Designing a minibinder for a PIN domain

The target is a PIN domain-containing protein from a Verrucomicrobiales bacterium: MKTAIDSSVLWCLIKRQPGFESWQQVLWRAGQDGELVVCPIVFAEISPAFTSANHTLQNLLKIGVRYEQLEPTSAYLAGEIHTAYRQAGGPRTNILPDFLIAAHARRQADRLAAVDRGYLRHFFPDLPVLAP

The starting binder, a 65-residue miniprotein: VRSEEERRKMRKIFEEILEEAGGNIEYALFLLDVLMAFEDEILEDEDYEEIKRELEELKREEERR

Every structure here, and every gain or loss in binding, is a computational estimate, not a measurement.

What verdict would you give Asp33→Gln + Ala37→Thr in the binder? Both sit in its second helix, where Asp33 grazes the target's Lys62 and Ile63, and Ala37 rests against the target's Asn59 and Lys62.

Prediction: Very unfavourable; binding drops sharply. No reliable placement on the target emerges, so neither change can be singled out. The starting design remains the current lead.

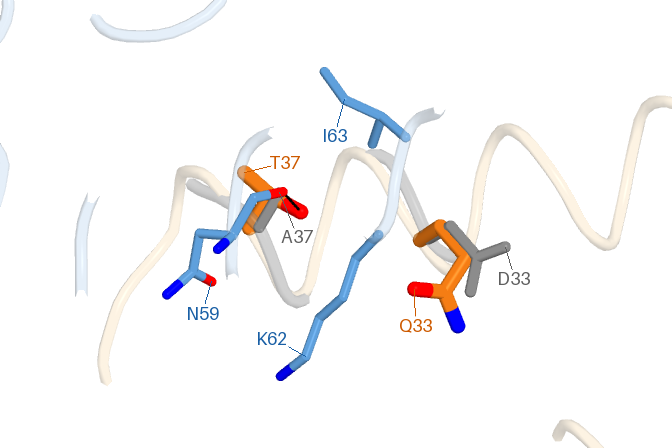
Ala37→Thr + Asp33→Gln near the target's Asn59, Lys62 and Ile63, with old side chains gray, new ones orange and target residues blue. These views use one predicted model apiece and draw its polar contacts as dashes; the text follows the consensus of the predictions, so the two can differ.

True or false: Glu20→Gln + Tyr27→Arg strengthens predicted binding. Glu20, in the binder's first helix, hydrogen-bonds to target Gln24. Tyr27, in the second, lies against target Gln24, Gln25 and Trp28 and hydrogen-bonds to the Gln25 backbone.

Prediction: False; binding gets much weaker, and the docking is uncertain. Arginine may be a poor substitute for a ring beside the target's tryptophan, though either change could be responsible.

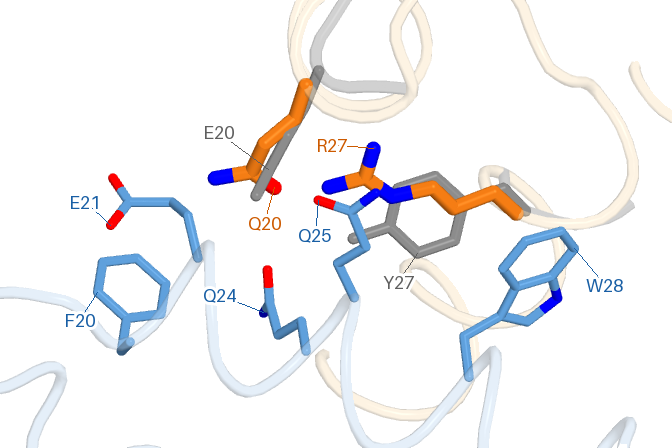
Tyr27→Arg + Glu20→Gln beside the target's Gln24, Gln25 and Trp28.

What happens to modelled affinity when Phe30→Met + Ala37→Val enters the binder's second helix? Phe30 nestles among target Gln24, Leu27, Trp28 and Ile63, while Ala37 meets target Asn59 and Lys62.

Prediction: Affinity falls steeply, with no trustworthy complex. Flexible methionine may fill that largely hydrophobic patch less well than a flat ring, but this variant cannot separate the two changes.

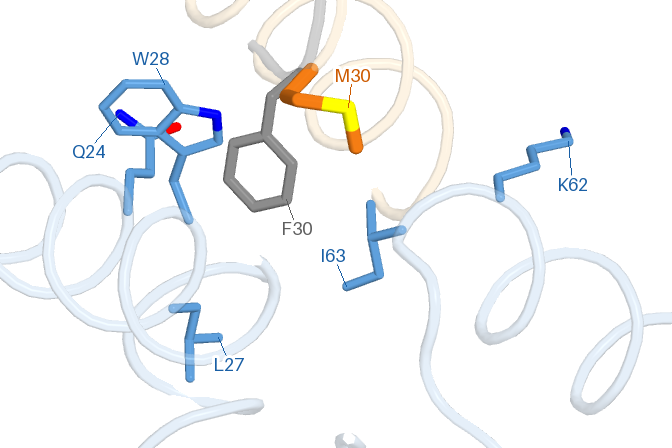
Phe30→Met, laid onto the earlier design's pose, with the target's Gln24, Leu27, Trp28 and Ile63.

Might Tyr27→Lys alone make this a weaker binder? It replaces the ring lying against the target's Gln24, Gln25 and Trp28.

Prediction: Yes, a far weaker binder, with no dependable docking. Lysine has neither tyrosine's broad face nor its hydroxyl, which suggests that this site prefers an aromatic ring to a flexible, charged chain.

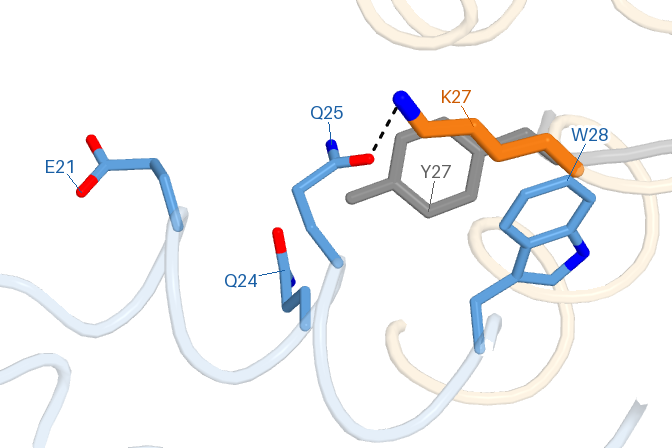
Tyr27→Lys near the target's Gln24, Gln25 and Trp28.

Which label fits the binder change Ala37→Gly: beneficial, detrimental or neutral? The alanine's methyl group touches target Asn59 and Lys62.

Prediction: Strongly detrimental; the binder finds no convincing position. Glycine removes the methyl group and tends to loosen helices, and either effect could matter.

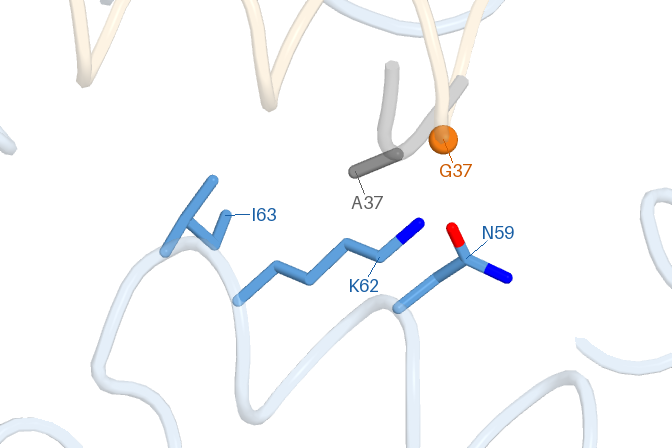
Ala37→Gly beside the target's Asn59, Lys62 and Ile63.

How would you judge Ala37→Val + Glu39→Asn? Binder Ala37 contacts target Asn59 and Lys62, and Glu39, in the loop after the second helix, forms a salt bridge with target Arg16.

Prediction: Favourable; binding goes up, and this variant becomes the current lead. Val37 keeps alanine's partners and adds target Phe50 and Ile63. Asn39 lies against target Arg16 and hydrogen-bonds to it and to the backbone of target Leu13 and Ile14.

Nearby, binder Asp33, Phe38 and Ile42 gain packing on target Lys62, Leu10 and Arg16 respectively, while binder Tyr27 and Phe30 leave target Gln24 and binder Val34 leaves target Ile63. Fuller hydrophobic packing and a better anchored loop plausibly outweigh the lost salt bridge. Neither change earns sole credit, and valine did not help enough when paired with Met30.

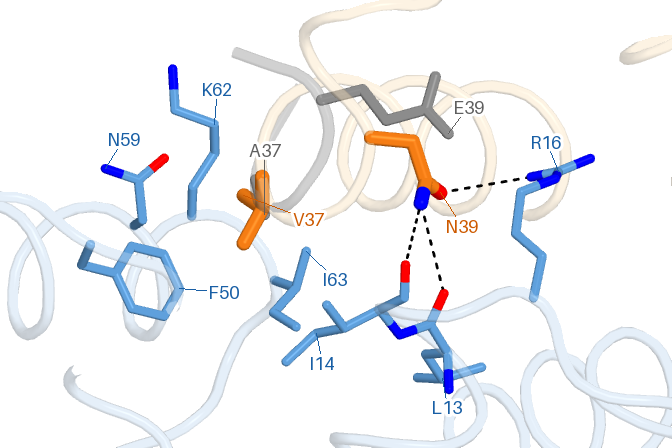
Ala37→Val + Glu39→Asn with the target's Leu13, Ile14, Arg16, Phe50, Asn59, Lys62 and Ile63.

True or false: Phe30→Trp improves predicted binding. In the current lead, Phe30 touches target Leu27, Trp28 and Ile63.

Prediction: True, binding improves, and Trp30 joins Val37 and Asn39 in the current lead. It keeps those partners, reaches target Gln24 and hydrogen-bonds to the backbone of target Ile63. Binder Val34 shifts from target Gln24 to Ile63, and binder Phe38 loses target Leu10. The gain probably comes from the larger ring and its NH donor, which phenylalanine lacks.

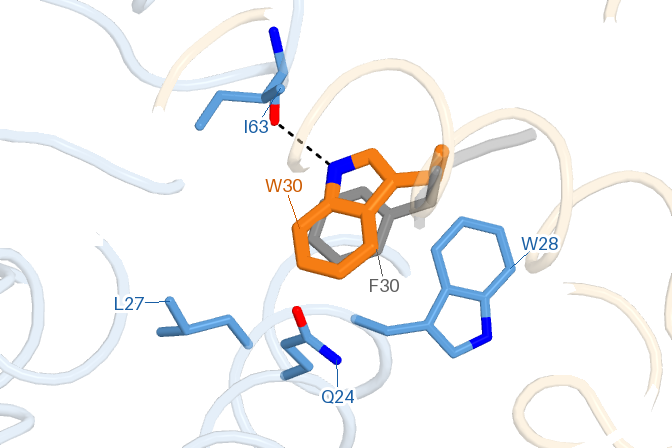
Phe30→Trp among the target's Gln24, Leu27, Trp28 and Ile63.

What does Asp33→Ala + Phe38→Leu do to modelled affinity? Binder Asp33 leans on target Lys62, and Phe38, at the end of the second helix, sits among target Leu13, Ile14, Phe50 and Ile63.

Prediction: Affinity falls a long way. Ala33 only brushes target Lys62 and Ile63, Leu38 touches just target Ile14 and Arg16, and binder Ile42 loses Arg16. The cost may combine an underfilled hydrophobic pocket with the removal of a negative charge beside lysine.

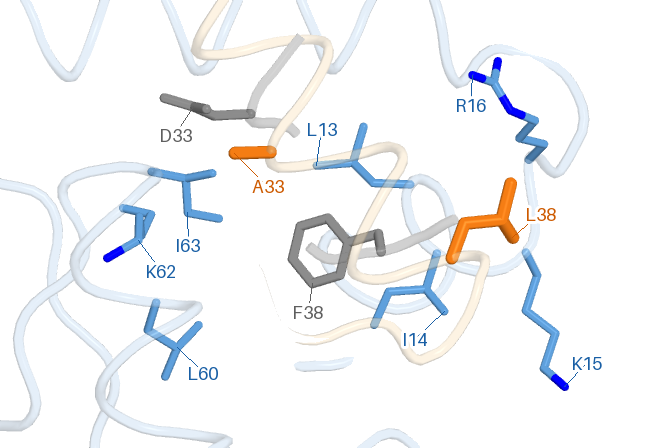
Phe38→Leu + Asp33→Ala near the target's Leu13, Ile14, Arg16, Lys62 and Ile63.

Could you tell me whether Asp33→Gly + Leu35→Met weakens predicted binding? In the binder's second helix, Asp33 contacts target Lys62 and Leu35 just skims target Arg16.

Prediction: Yes, greatly, and no credible complex forms. Glycine may unsettle the helix as well as removing the acid, although methionine's share is unknown.

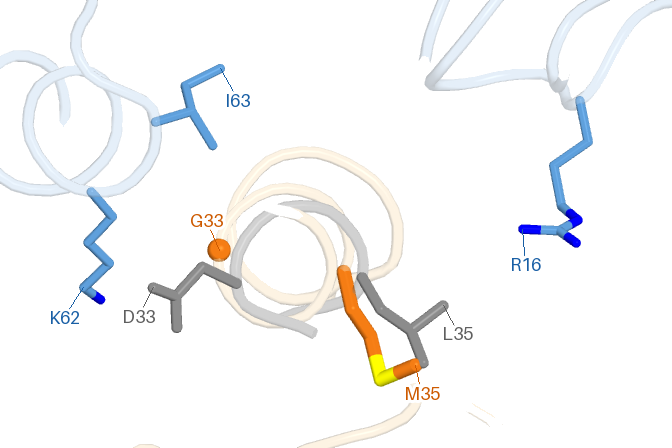
Asp33→Gly + Leu35→Met with the target's Arg16, Lys62 and Ile63.

Is Glu20→Trp + Phe38→Leu beneficial, detrimental or neutral? Binder Glu20 now touches target Glu21 and hydrogen-bonds to target Gln25, while Phe38 fills the pocket of target Leu13, Ile14, Phe50 and Ile63.

Prediction: Detrimental. Trp20 makes no lasting target contact, Leu38 and Val37 both lose target Phe50, and binder Lys52 comes near the like-charged target Lys62. The missing hydrogen bond and thinner packing probably both contribute.

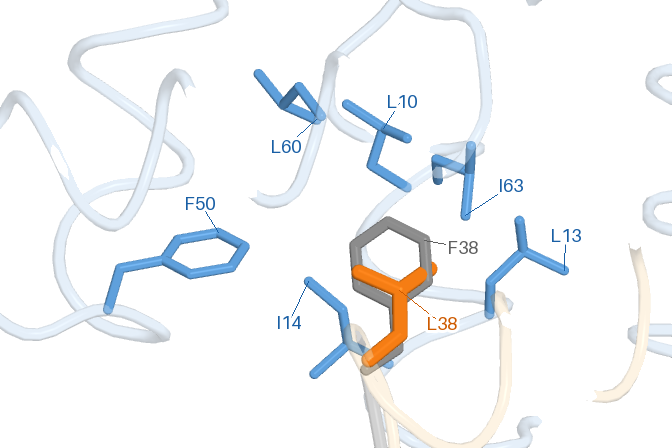
Phe38→Leu with the target's Leu13, Ile14, Phe50 and Ile63.

What is your verdict on Val37→Leu + Phe38→Leu? These binder neighbours share target Phe50 and Ile63; Val37 also touches target Asn59 and Lys62, and Phe38 target Leu13 and Ile14.

Prediction: Very unfavourable; binding goes far down. Leu37 meets target Ile14, Phe50 and Asn59, and Leu38 only target Ile14 and Arg16. Binder Asn39 loses its hydrogen bonds to the target, so side-chain shape here seems to help position the loop.

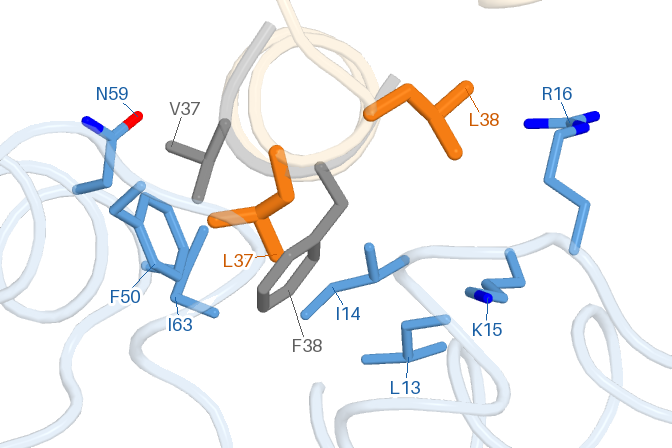
Val37→Leu + Phe38→Leu among the target's Leu13, Ile14, Arg16, Phe50, Asn59 and Ile63.

True or false: Tyr27→Phe + Trp30→Phe strengthens predicted binding. Binder Tyr27 contacts target Gln25 and Trp28, and Trp30 target Gln24, Leu27, Trp28 and Ile63. They hydrogen-bond to the target backbone at Gln25 and Ile63 respectively.

Prediction: False; binding gets weaker. Both rings still lie against target Gln24 and Trp28, but both hydrogen bonds disappear. Binder Phe30 and Val34 lose target Ile63, and Asn39 loses its bond to target Leu13. Aromatic packing alone apparently cannot replace rings that also carry donors.

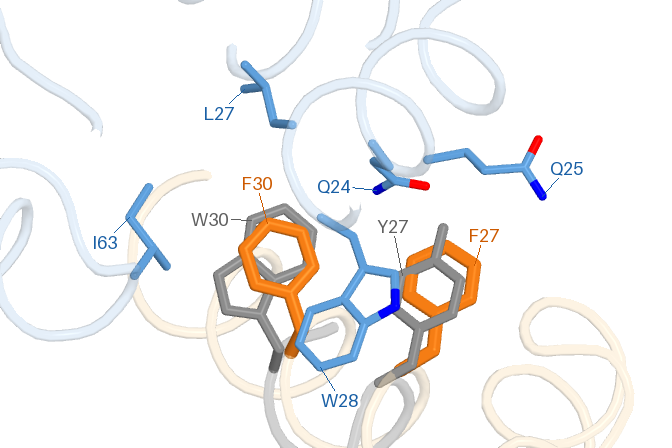
Trp30→Phe + Tyr27→Phe beside the target's Gln24, Gln25, Leu27, Trp28 and Ile63.

Where does modelled affinity go with Trp30→Arg? The binder's tryptophan covers target Gln24, Leu27, Trp28 and Ile63 and bonds to the Ile63 backbone.

Prediction: Affinity plunges, and the placement becomes unreliable. Arginine can donate hydrogen bonds too, but its charge probably suits this hydrophobic patch poorly.

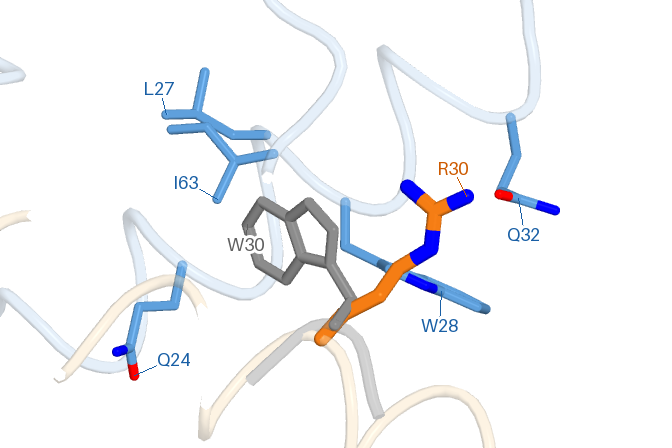
Trp30→Arg near the target's Gln24, Leu27, Trp28 and Ile63.

Would Val34→Phe + Val37→Asn give a weaker binder? Both valines in the second helix touch target Ile63, and Val37 also meets target Phe50, Asn59 and Lys62.

Prediction: Yes, much weaker, without a believable docked structure. Phenylalanine may crowd the interface, or asparagine may be too polar for its surroundings; the pair leaves this unresolved.

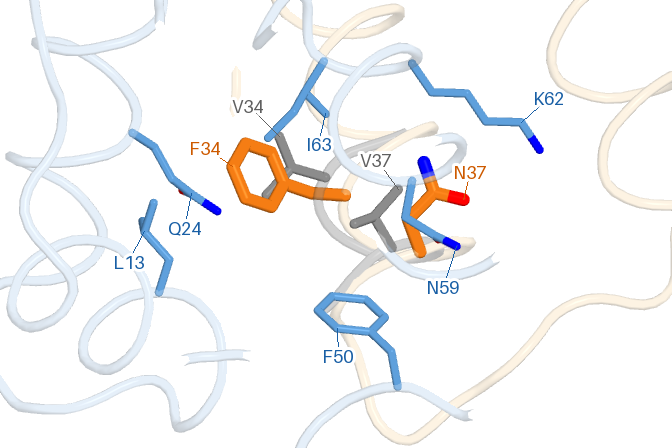
Val37→Asn + Val34→Phe with the target's Phe50, Asn59, Lys62 and Ile63.

Choose a label for Glu20→Ser + Asn39→Asp: beneficial, detrimental or neutral. Binder Glu20 contacts target Glu21 and Gln25, and Asn39 hydrogen-bonds to target Arg16 and the backbone of target Leu13 and Ile14.

Prediction: Strongly detrimental. Ser20 has no stable target contact, Asp39 merely grazes target Arg16, and binder Ile42 loses that arginine. An acid looks attractive beside arginine, but aspartate lacks asparagine's amide donor for backbone carbonyls, which may explain part of the loss.

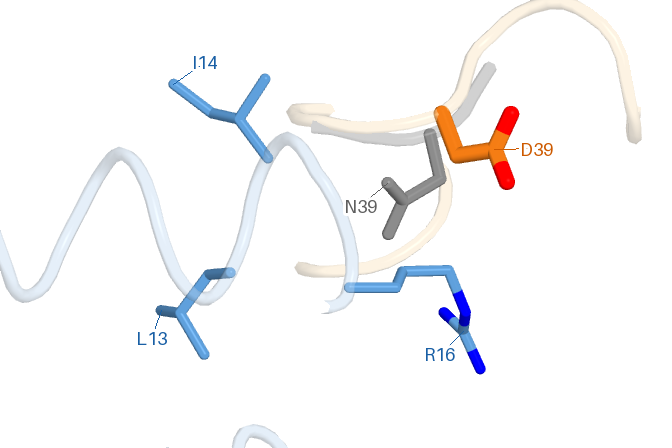
Asn39→Asp beside the target's Leu13, Ile14 and Arg16.

What verdict would you give Trp30→Phe + Phe38→Leu? Binder Trp30 contacts target Gln24, Leu27, Trp28 and Ile63, and Phe38 target Leu13, Ile14, Phe50 and Ile63.

Prediction: Unfavourable; binding goes down. Phe30 gives up target Gln24 and the backbone hydrogen bond, Leu38 and Val37 lose target Phe50, and binder Val34 loses target Ile63. A new hydrogen bond from binder Tyr48 to target Lys62 apparently cannot offset shrinking both large side chains.

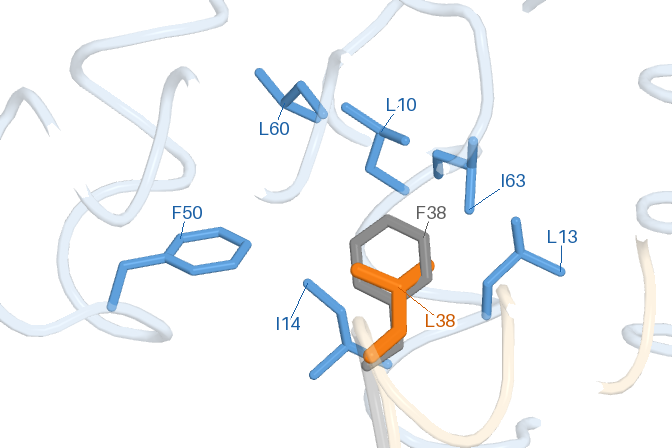
Phe38→Leu near the target's Leu13, Ile14, Phe50 and Ile63.

The best design overall carries Phe30→Trp + Ala37→Val + Glu39→Asn, and is predicted to bind far better than the start, with a confidently modelled interface: VRSEEERRKMRKIFEEILEEAGGNIEYALWLLDVLMVFNDEILEDEDYEEIKRELEELKREEERR

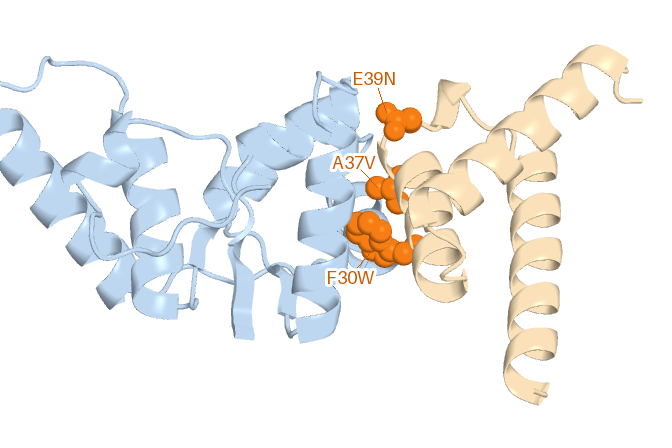
The whole final complex, with the target pale blue, the binder pale orange and side chains that differ from the start as orange spheres.

So what does this target want? The predictions favor a second helix presenting aromatic and compact hydrophobic side chains. Binder position 30 does best with tryptophan, covering target Leu27, Trp28 and Ile63 and bonding to the backbone. Tyrosine suits position 27, beside target Gln25 and Trp28. Valines at 34 and 37 meet target Ile63, and phenylalanine at 38 fills the pocket of target Leu13, Ile14, Phe50 and Ile63.

At the edges, the predictions favor the binder's Asn39 amide against the target backbone and Arg16, its Asp33 beside target Lys62, and its Glu20 beside target Gln25. The evidence for these three, and for Val34, Val37 and Phe38, comes largely from paired changes and is less certain. The computed results argue against positive charges at binder positions 27 and 30, glycine in the contact helix, smaller side chains at 30 and 38, and giving up the donors that reach the target's backbone.